Mutating an antibody Fv against QslA

The target is the LasR-specific antiactivator QslA domain-containing protein from Pseudomonas, possibly a single domain of it: MDDNYISIPAADGCVSLLTPWGNEFAPMIERGVQSAQAWLESAGEIPLWWELAQTRKTFPVGDCQDAFEAGFLLRIQQRLRGTSQ

The starting Fv, numbered sequentially along its heavy (H:) and light (L:) chains, is: VH: QVQLQESGPGLVKPSETLSLTCSVSGGHDSPLYNTWIRQPPGKGLEWVGYILSSLRKGYNPSLKSRITISVAPSKNHFSLELTSMTAADTAVYYCARGVTDDDQYSYYWGQGTLVTVSS VL: DIVMTQSPVSLPVTPGEPASISCNSSQSSSPSLSYALVDWYLQKPGQSPKLMIYLIFFRSFGVPDRFSGSGSGTDFTLKISRVEAEDVGVYYCMQDSLPFFTFGPGTRVDIK

Folding the sequences together gives this model.
């Protein structure tokens, strides 16, 4: 199995997404999802770009930051498009 | 290298407020977590709370009503206030900060400071 | 609330041999990925804790590659491929789940 699918929480279940990373990066993606979710719940006092820019710095440049950012932005995309689910 | 040092009183009377400061030297990164952890004598570690570089906070639910954590604008220090101290709050208190150096991640801890709650 | 458990409570080791420490969380950080996000710390005698492994798999800076983390869902393992005398101390797992962190009770590793 060469494809890497990650299940991410959505309003009505999970979405499976193909990623360029191996399964060892699933926790990194999930951390990104959780960080975005925490921002969404924070009543919007902190700009989205600032939250992302600051939180990605937790992790080394390269695949770790990229996987984190993918999870973060995926969660935001789900909120923007998650009208049925 | 980033170095952290806790400072504050070693003895606190019951019902008083503990106030600790973590001084941070080295590094100019914008760290994600500025964290307080404690360890009662002879026991394991207990997370107290954090403040993110984005200023979002997370507090241990069992302590939440008593905690205030803040970080200085310069980010050279951050603080913990814990109100209504009791004997159960006697512990070594550690501060900690995560730092990314040259594509590598470390989470640096101070040496800890013992706080005793005693009449 | 999240409850973390660790086994064994005490682990006597012989230098040069492998060692393994288990950690279990009462709930996943994300049901969809079946992952609790777990970090590992070592507290050597008389010292403050040091981050060894973050987010299940990743070694912190300066941690030798004889240390590795694994796991999924709610069950996690820290492995030392060949124990050295300097590896003694108390190992804690921690569930690293926003908005809060929860430590396990610790596993004491000592030389036999």
């Amino acid at each position: 199995m060469d494809d890497n699918y990650i299940s991410i929480p959505a309003a009505d279940g999970c979405v499976s997404l193909l990623t360029p990373w191996g399964n060892e990066f699933a926790p990194m993606i999930e951390r990104g999802v959780q960080s975005a979710q925490a921002w969404l719940e924070s009543a919007g006092e902190i700009p989205l770009w600032w939250e992302l820019a600051q939180t990605r710095k937790t992790f080394p440049v390269g695949d770790c930051q990229d996987a984190f950012e993918a999870g973060f932005l995926l969660r935001i995309q789900q909120r923007l498009r998650g009208t049925s689910q | 290298q980033v170095q952290l040092q806790e400072s504050g009183p070693g003895l606190v009377k019951p019902s008083e407020t503990l106030s600790l400061t973590c001084s941070v030297s080295g590094g100019h990164d914008s760290p994600l977590y500025n964290t307080w952890i404690r360890q009662p004598p002879g026991k394991g570690l207990e997370w107290v709370g954090y403040i993110l570089s984005s200023l979002r906070k997370g507090y241990n639910p069992s302590l939440k009503s008593r905690i205030t954590i803040s970080v200085a604008p310069s980010k050279n220090h951050f603080s913990l206030e814990l109100t209504s101290m009791t004997a159960a709050d006697t512990a070594v208190y550690y501060c900690a900060r995560g730092v990314t150096d040259d594509d590598q991640y470390s989470y640096y801890w101070g040496q800890g400071t013992l706080v005793t709650v005693s009449s | 609330d999240i409850v973390m458990t660790q086994s064994p409570v005490s682990l006597p080791v012989t230098p040069g041999e492998p060692a393994s420490i288990s950690c279990n969380s009462s709930q996943s950080s994300s049901p969809s990925l079946s992952y609790a996000l777990v970090d590992w710390y070592l507290q050597k005698p008389g010292q403050s804790p040091k981050l060894m492994i973050y987010l299940i798999f990743f070694r912190s800076f300066g941690v030798p590659d004889r240390f590795s983390g694994s796991g999924s869902g709610t069950d996690f393992t820290l492995k030392i491929s060949r124990v050295e005398a300097e590896d003694v101390g108390v190992y804690y797992c921690m569930q690293d789940s926003l908005p809060f962190f929860t430590f396990g009770p610790g596993t004491r590793v000592d030389i036999k």

All structures and changes in binding here are computed predictions, and none has been confirmed by measurement.

If H:Y33F and L:S97D are tested together, they should come out level with the running best, the starting design. Without its hydroxyl, H:F33 gives up a hydrogen bond to the target's R31 (target residues carry no prefix) and rests against T58. L:S97 grazes Q34, and the aspartate grazes both Q34 and R31. The hydrogen bond may be dispensable here, or its loss may be offset. Neither mutation is kept.

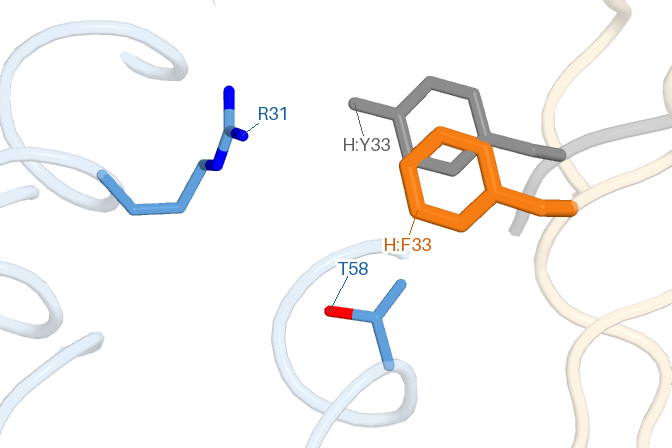
H:Y33F near R31 and T58, with the old side chain gray, the new one orange and target residues blue. Dashes in these pictures mark polar contacts in a single prediction; some don't hold up in repeat predictions, and the text doesn't count them.

Introduced into the binder, H:S30T and H:Y33A give a compromised predicted affinity, and both are dropped. H:S30 lies against K57 and H:Y33 bonds to R31, but the mutant cannot be placed reliably. Since phenylalanine was tolerated at H:33, losing the ring is a plausible cause, though the threonine could also contribute.

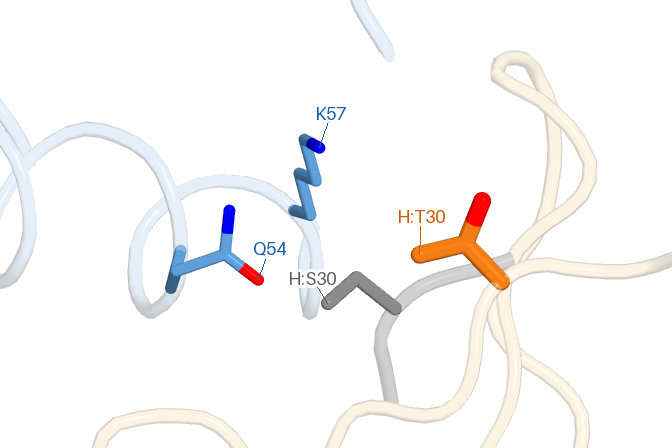
H:S30T with target residues Q54 and K57.

L:S29K makes the binder hold the target no differently, by prediction. The serine in CDR-L1 only brushes Q34, and the lysine finds no lasting partner, as one might expect at the rim of an interface. The serine stays.

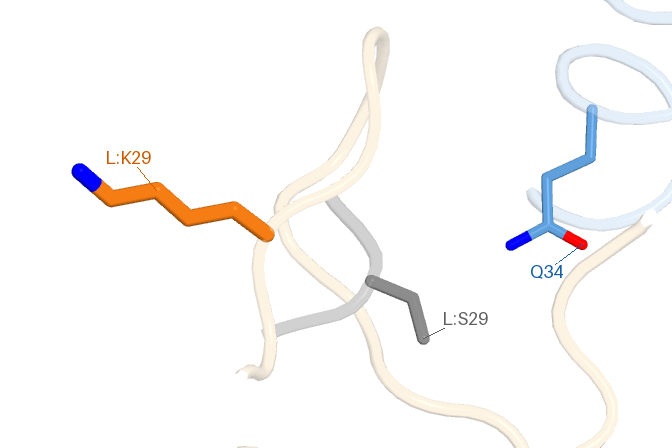
L:S29K with target residue Q34.

Now, when it comes to H:L32F, predicted binding gets better, and this becomes the running best. The leucine in CDR-H1 sits against T55 and T58, whereas the phenylalanine only skims T58, so direct contact does not explain the gain. Elsewhere, H:P31 meets K57, H:T100 meets F59 and H:R56 hydrogen-bonds to S42. The ring may help by shaping the surrounding loops.

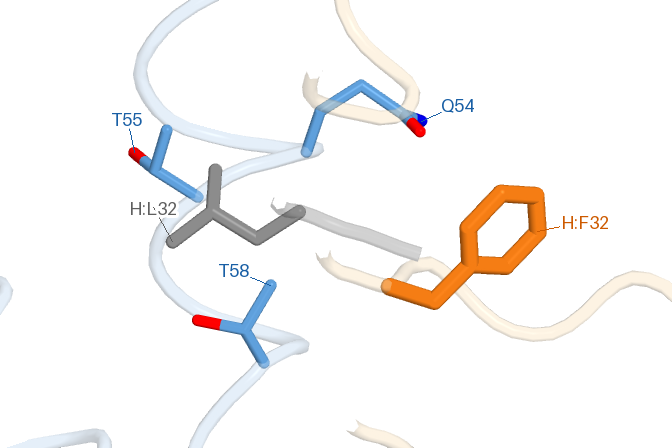
H:L32F with target residues Q54, T55 and T58.

With H:R56Y and L:L37W, binding drops sharply in the model, and both are discarded. H:R56 has a salt bridge to E51, a hydrogen bond to S42 and contact with I46, while L:L37 fits against P27, E30 and R31 on a target helix. No dependable structure emerges for the mutant. Tyrosine cannot replace the charge pairing, and tryptophan may be too bulky for the leucine's place; either could be responsible.

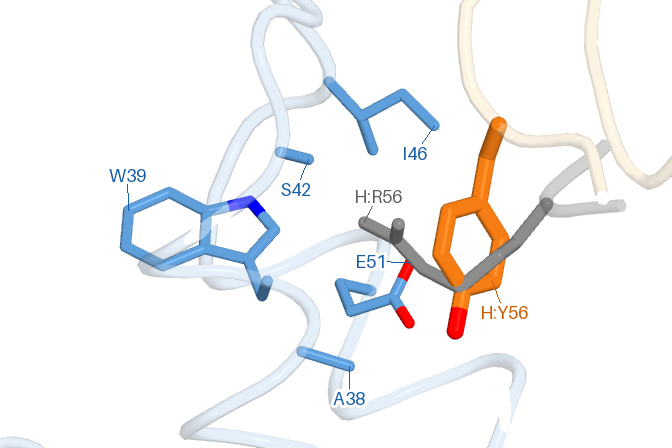
H:R56Y with target residues A38, W39, S42, I46 and E51.

For H:T100N with L:S34K, the predicted call is enhanced binding, and both join the running best. In CDR-H3, the threonine bonds to the backbone of T58 and touches F59 and P60. The asparagine bonds to the backbone of K57 and F59, a job that suits an amide where a helix ends and leaves backbone groups exposed. H:D103 also gains a bond to the V61 backbone. In CDR-L1, a serine with no stable contact becomes a lysine that lies along S7, P9 and E30, bonding to E30 through backbone. The credit cannot be divided between the two.

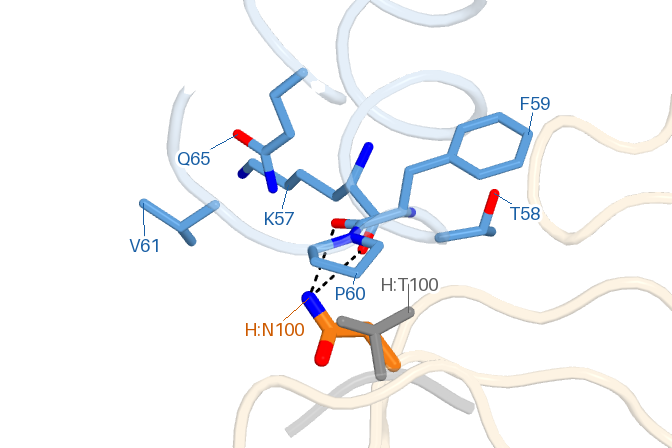
H:T100N with target residues K57, T58, F59, P60, V61 and Q65.

If H:S53N, L:Y54E and L:F58I are tested together, they should come out far behind the running best. Beforehand, H:S53 hydrogen-bonds to Q54, the framework residue L:Y54 lightly touches M28, F59 and P60, and L:F58 nestles against F25, M28 and C64. The mutant's placement is too uncertain to read. A charge beside this hydrophobic patch, together with the loss of both rings, seems a likely liability, although no mutation is isolated. None is kept.

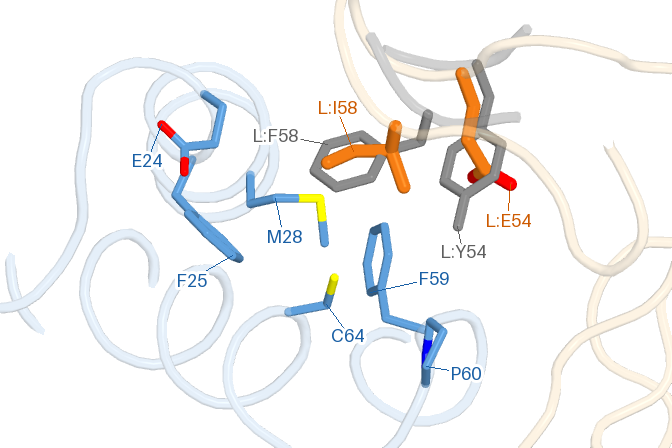
L:F58I and L:Y54E with target residues E24, F25, M28, F59, P60 and C64.

Introduced into the binder, L:D96V gives an improved predicted affinity and is carried forward. This CDR-L3 position loses its salt bridge to R31 but retains a backbone hydrogen bond to it, and L:L33 gains contact with E30. The contacts offer little explanation. Perhaps the salt bridge does not repay the cost of stripping water from the aspartate in this setting.

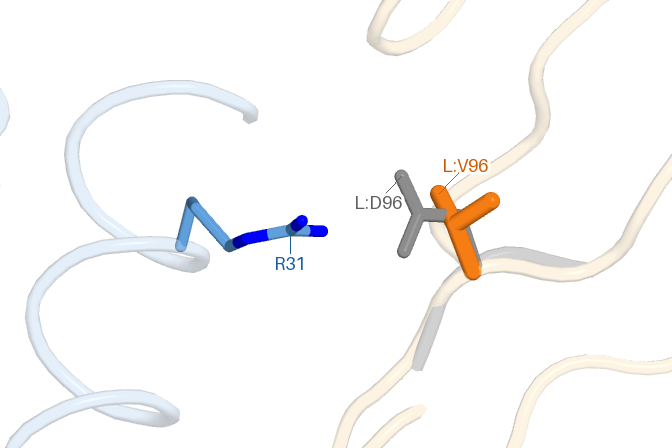
L:D96V with target residue R31.

Together, H:G98L, L:F57H and L:L98P make the binder grip the target better, as computed, and all three enter the running best. H:98 has no persistent target contact as either glycine or leucine. L:F57 leans on E24 and P27, whereas the histidine stays by E24 and bonds to its backbone. L:P98 keeps the leucine's contacts with R31 and Q34 but loses S35 and a backbone bond to Q34. H:Y33 also regains its bond to R31. The new polar contact or a stiffer CDR-L3 could be helping, but the effects cannot be separated.

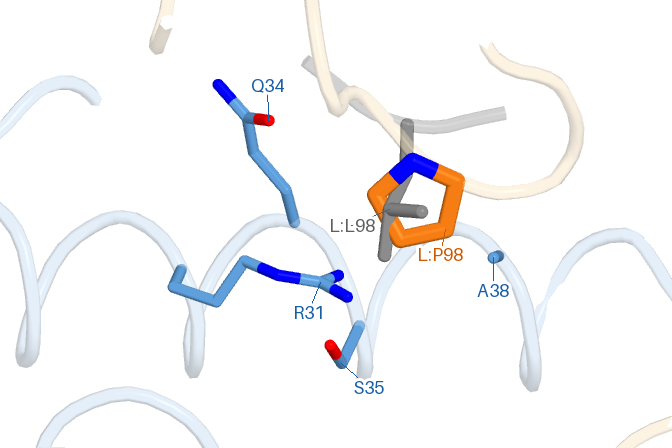
L:L98P with target residues R31, Q34, S35 and A38.

Now, when it comes to the reversion H:F32L, predicted binding gets much worse, so the phenylalanine stays. Leucine actually touches more, meeting K57 and T58 where the ring only skims T58. But the binder shifts on the target, H:P31 leaves Q54 and K57, and H:Y33 loses its bond to R31. This supports the inference that the ring holds CDR-H1 in a useful shape.

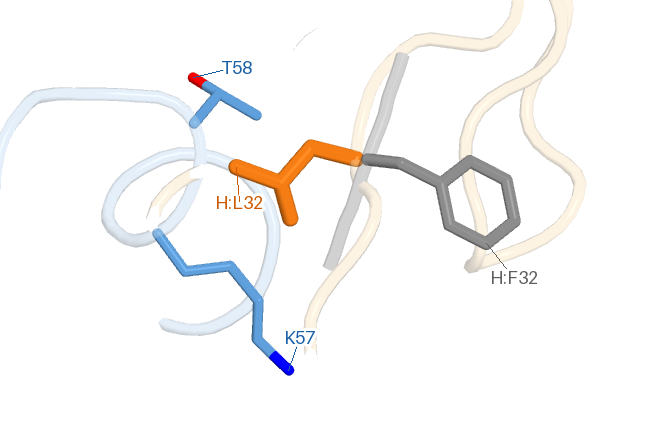
H:F32L with target residues K57 and T58, the old binder laid onto the new pose.

With H:S30E, binding holds steady in the model. By now H:S30 has no regular contact with the target, and the glutamate makes none either, so the added charge probably faces solvent. It is not adopted.

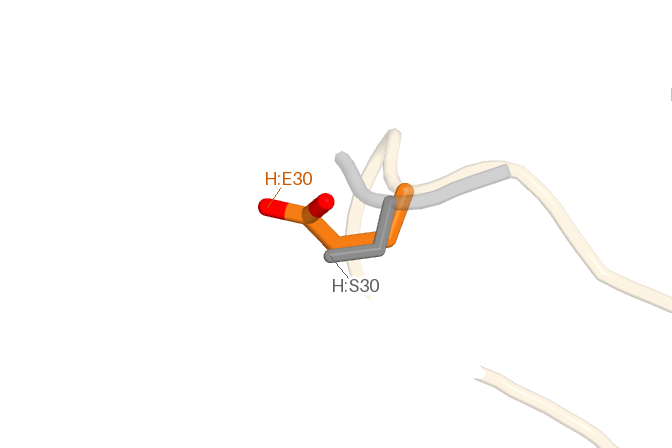
H:S30E, with no target residue close enough to be drawn.

For the reversion L:V96D, the predicted call is no real change. Valine now only grazes R31, and aspartate restores the salt bridge, while across the interface H:D103 loses its hold on P60 and V61. Valine is retained, but its earlier advantage appears to depend on the surrounding sequence. In neither comparison does the salt bridge bring a net gain.

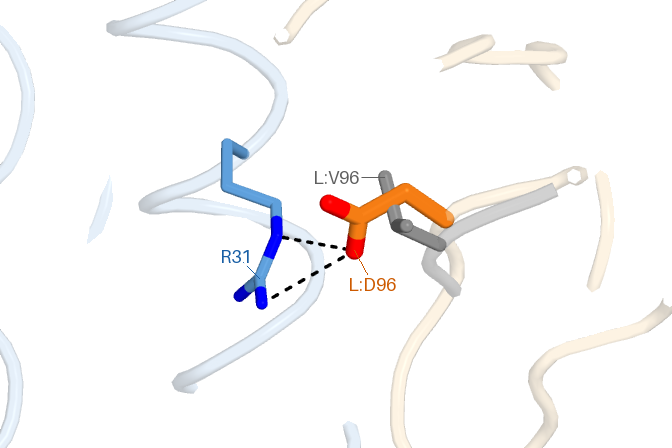
L:V96D with target residue R31.

If H:Y105F is tested, it should come out behind the running best, and it is set aside. The tyrosine in CDR-H3 rests on F59, and phenylalanine extends that contact to T58 and P60, while H:D103 loses P60. The hydroxyl has no evident partner on the target, so the contacts do not account well for the decline. It may help position the loop.

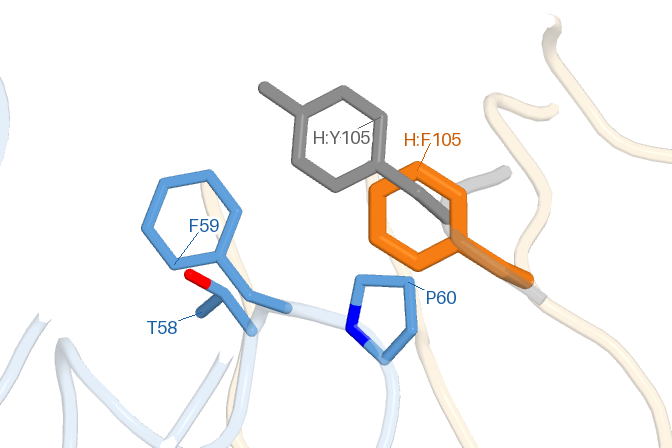
H:Y105F with target residues T58, F59 and P60.

Introduced into the binder, H:Y105G gives a severely compromised predicted affinity and is also dropped. The contact with F59 disappears, H:N100 comes away from T58, and H:D103 loses P60 and its bond to the V61 backbone. Removing the whole side chain costs more than removing the hydroxyl, suggesting that the ring both covers F59 and braces CDR-H3, which glycine would leave more flexible.

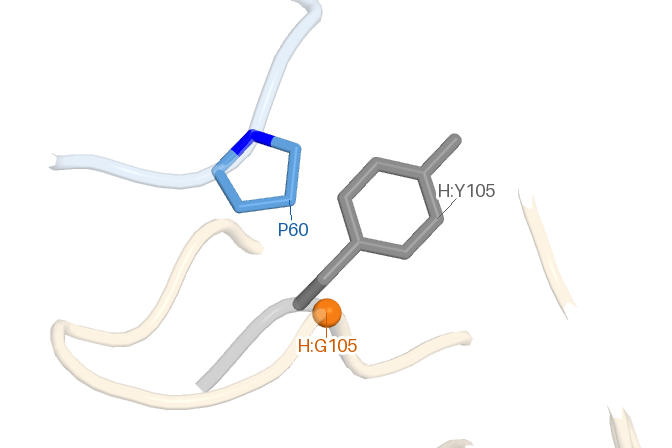
H:Y105G with target residue P60, the old binder laid onto the new pose.

Paired, H:S30E and H:S53G leave the binder's predicted affinity about where it is. The glutamate, replacing a serine that is out of contact, just reaches K57. Glycine gives up the H:S53 hydrogen bond to Q54 and brushes W50. H:S54 loses its bond to E51, but H:L55 settles against I46 and W50, and H:R56 against W50. CDR-H2 seems able to trade polar contacts for hydrophobic ones at little cost. The running best is unchanged.

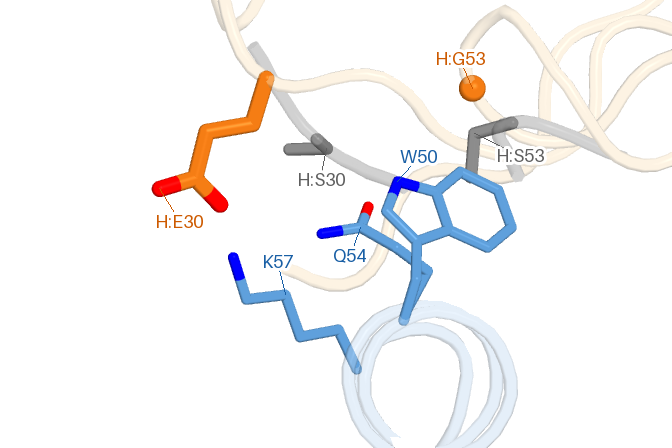
H:S53G and H:S30E with target residues W50, Q54 and K57.

Now, when it comes to H:F32H, H:Y33Q and L:Y35E, predicted binding gets worse, and none is kept. H:H32 skims T58 much as the phenylalanine does. H:Q33 loses both the bond to R31 and the contact with T58. L:E35 keeps a backbone bond to Q34 but lacks the tyrosine's contacts with P9 and E30, and it brings a negative charge near E30. Losing the tyrosine rings is a reasonable explanation, though histidine may also support CDR-H1 less well.

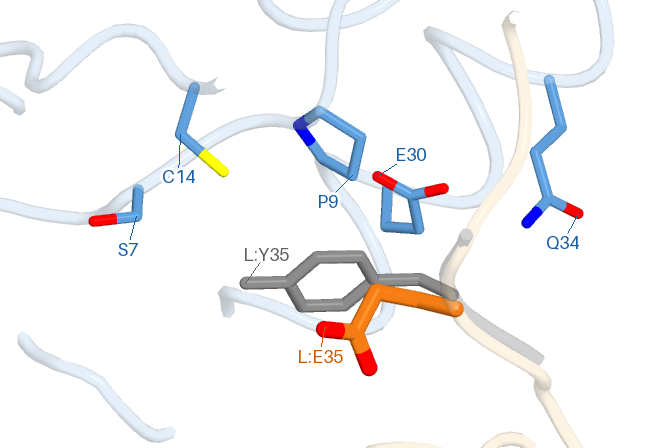
L:Y35E with target residues S7, P9, C14, E30 and Q34.

The best design overall carries H:L32F, H:G98L, H:T100N, L:S34K, L:F57H, L:D96V and L:L98P. It is predicted to bind far better than the start, with moderate confidence in the modelled interface.

Its sequence is: VH: QVQLQESGPGLVKPSETLSLTCSVSGGHDSPFYNTWIRQPPGKGLEWVGYILSSLRKGYNPSLKSRITISVAPSKNHFSLELTSMTAADTAVYYCARLVNDDDQYSYYWGQGTLVTVSS VL: DIVMTQSPVSLPVTPGEPASISCNSSQSSSPSLKYALVDWYLQKPGQSPKLMIYLIHFRSFGVPDRFSGSGSGTDFTLKISRVEAEDVGVYYCMQVSPPFFTFGPGTRVDIK

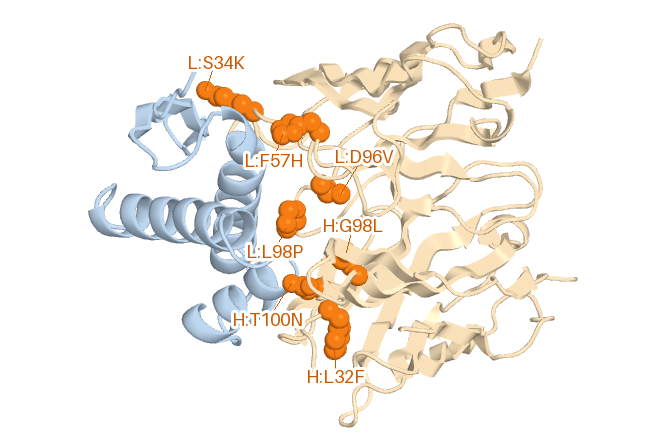
The whole final complex, with the target pale blue, the binder pale orange and side chains that differ from the start as orange spheres.

For this target, the predictions most clearly favor phenylalanine at H:32, apparently for loop support, and tyrosine at H:105 against F59. Nearby, H:N100 and H:D103 supply polar side chains for the exposed backbone from F59 to V61. On evidence from combined mutations, the predictions also favor a ring at H:33 by R31 and T58, arginine at H:56 opposite E51, and tyrosine at L:35 by P9 and E30. The surface around F25, P27 and M28 appears to suit the hydrophobic L:L37, L:L55 and L:F58, with L:H57 bonding to E24 at its edge and L:P98 lying against R31 and Q34.

There is latitude at L:29, H:30 and H:53, and L:96 need not be acidic to face R31. The changes to avoid are leucine at H:32, trimming H:Y105 and, less certainly, removing the H:33 ring or the H:56 charge, enlarging L:37, or placing acids at L:54 or L:35. Extra contact at the mutated residue is a poor guide by itself, since the predictions seem to reward side chains that keep whole loops seated on the target.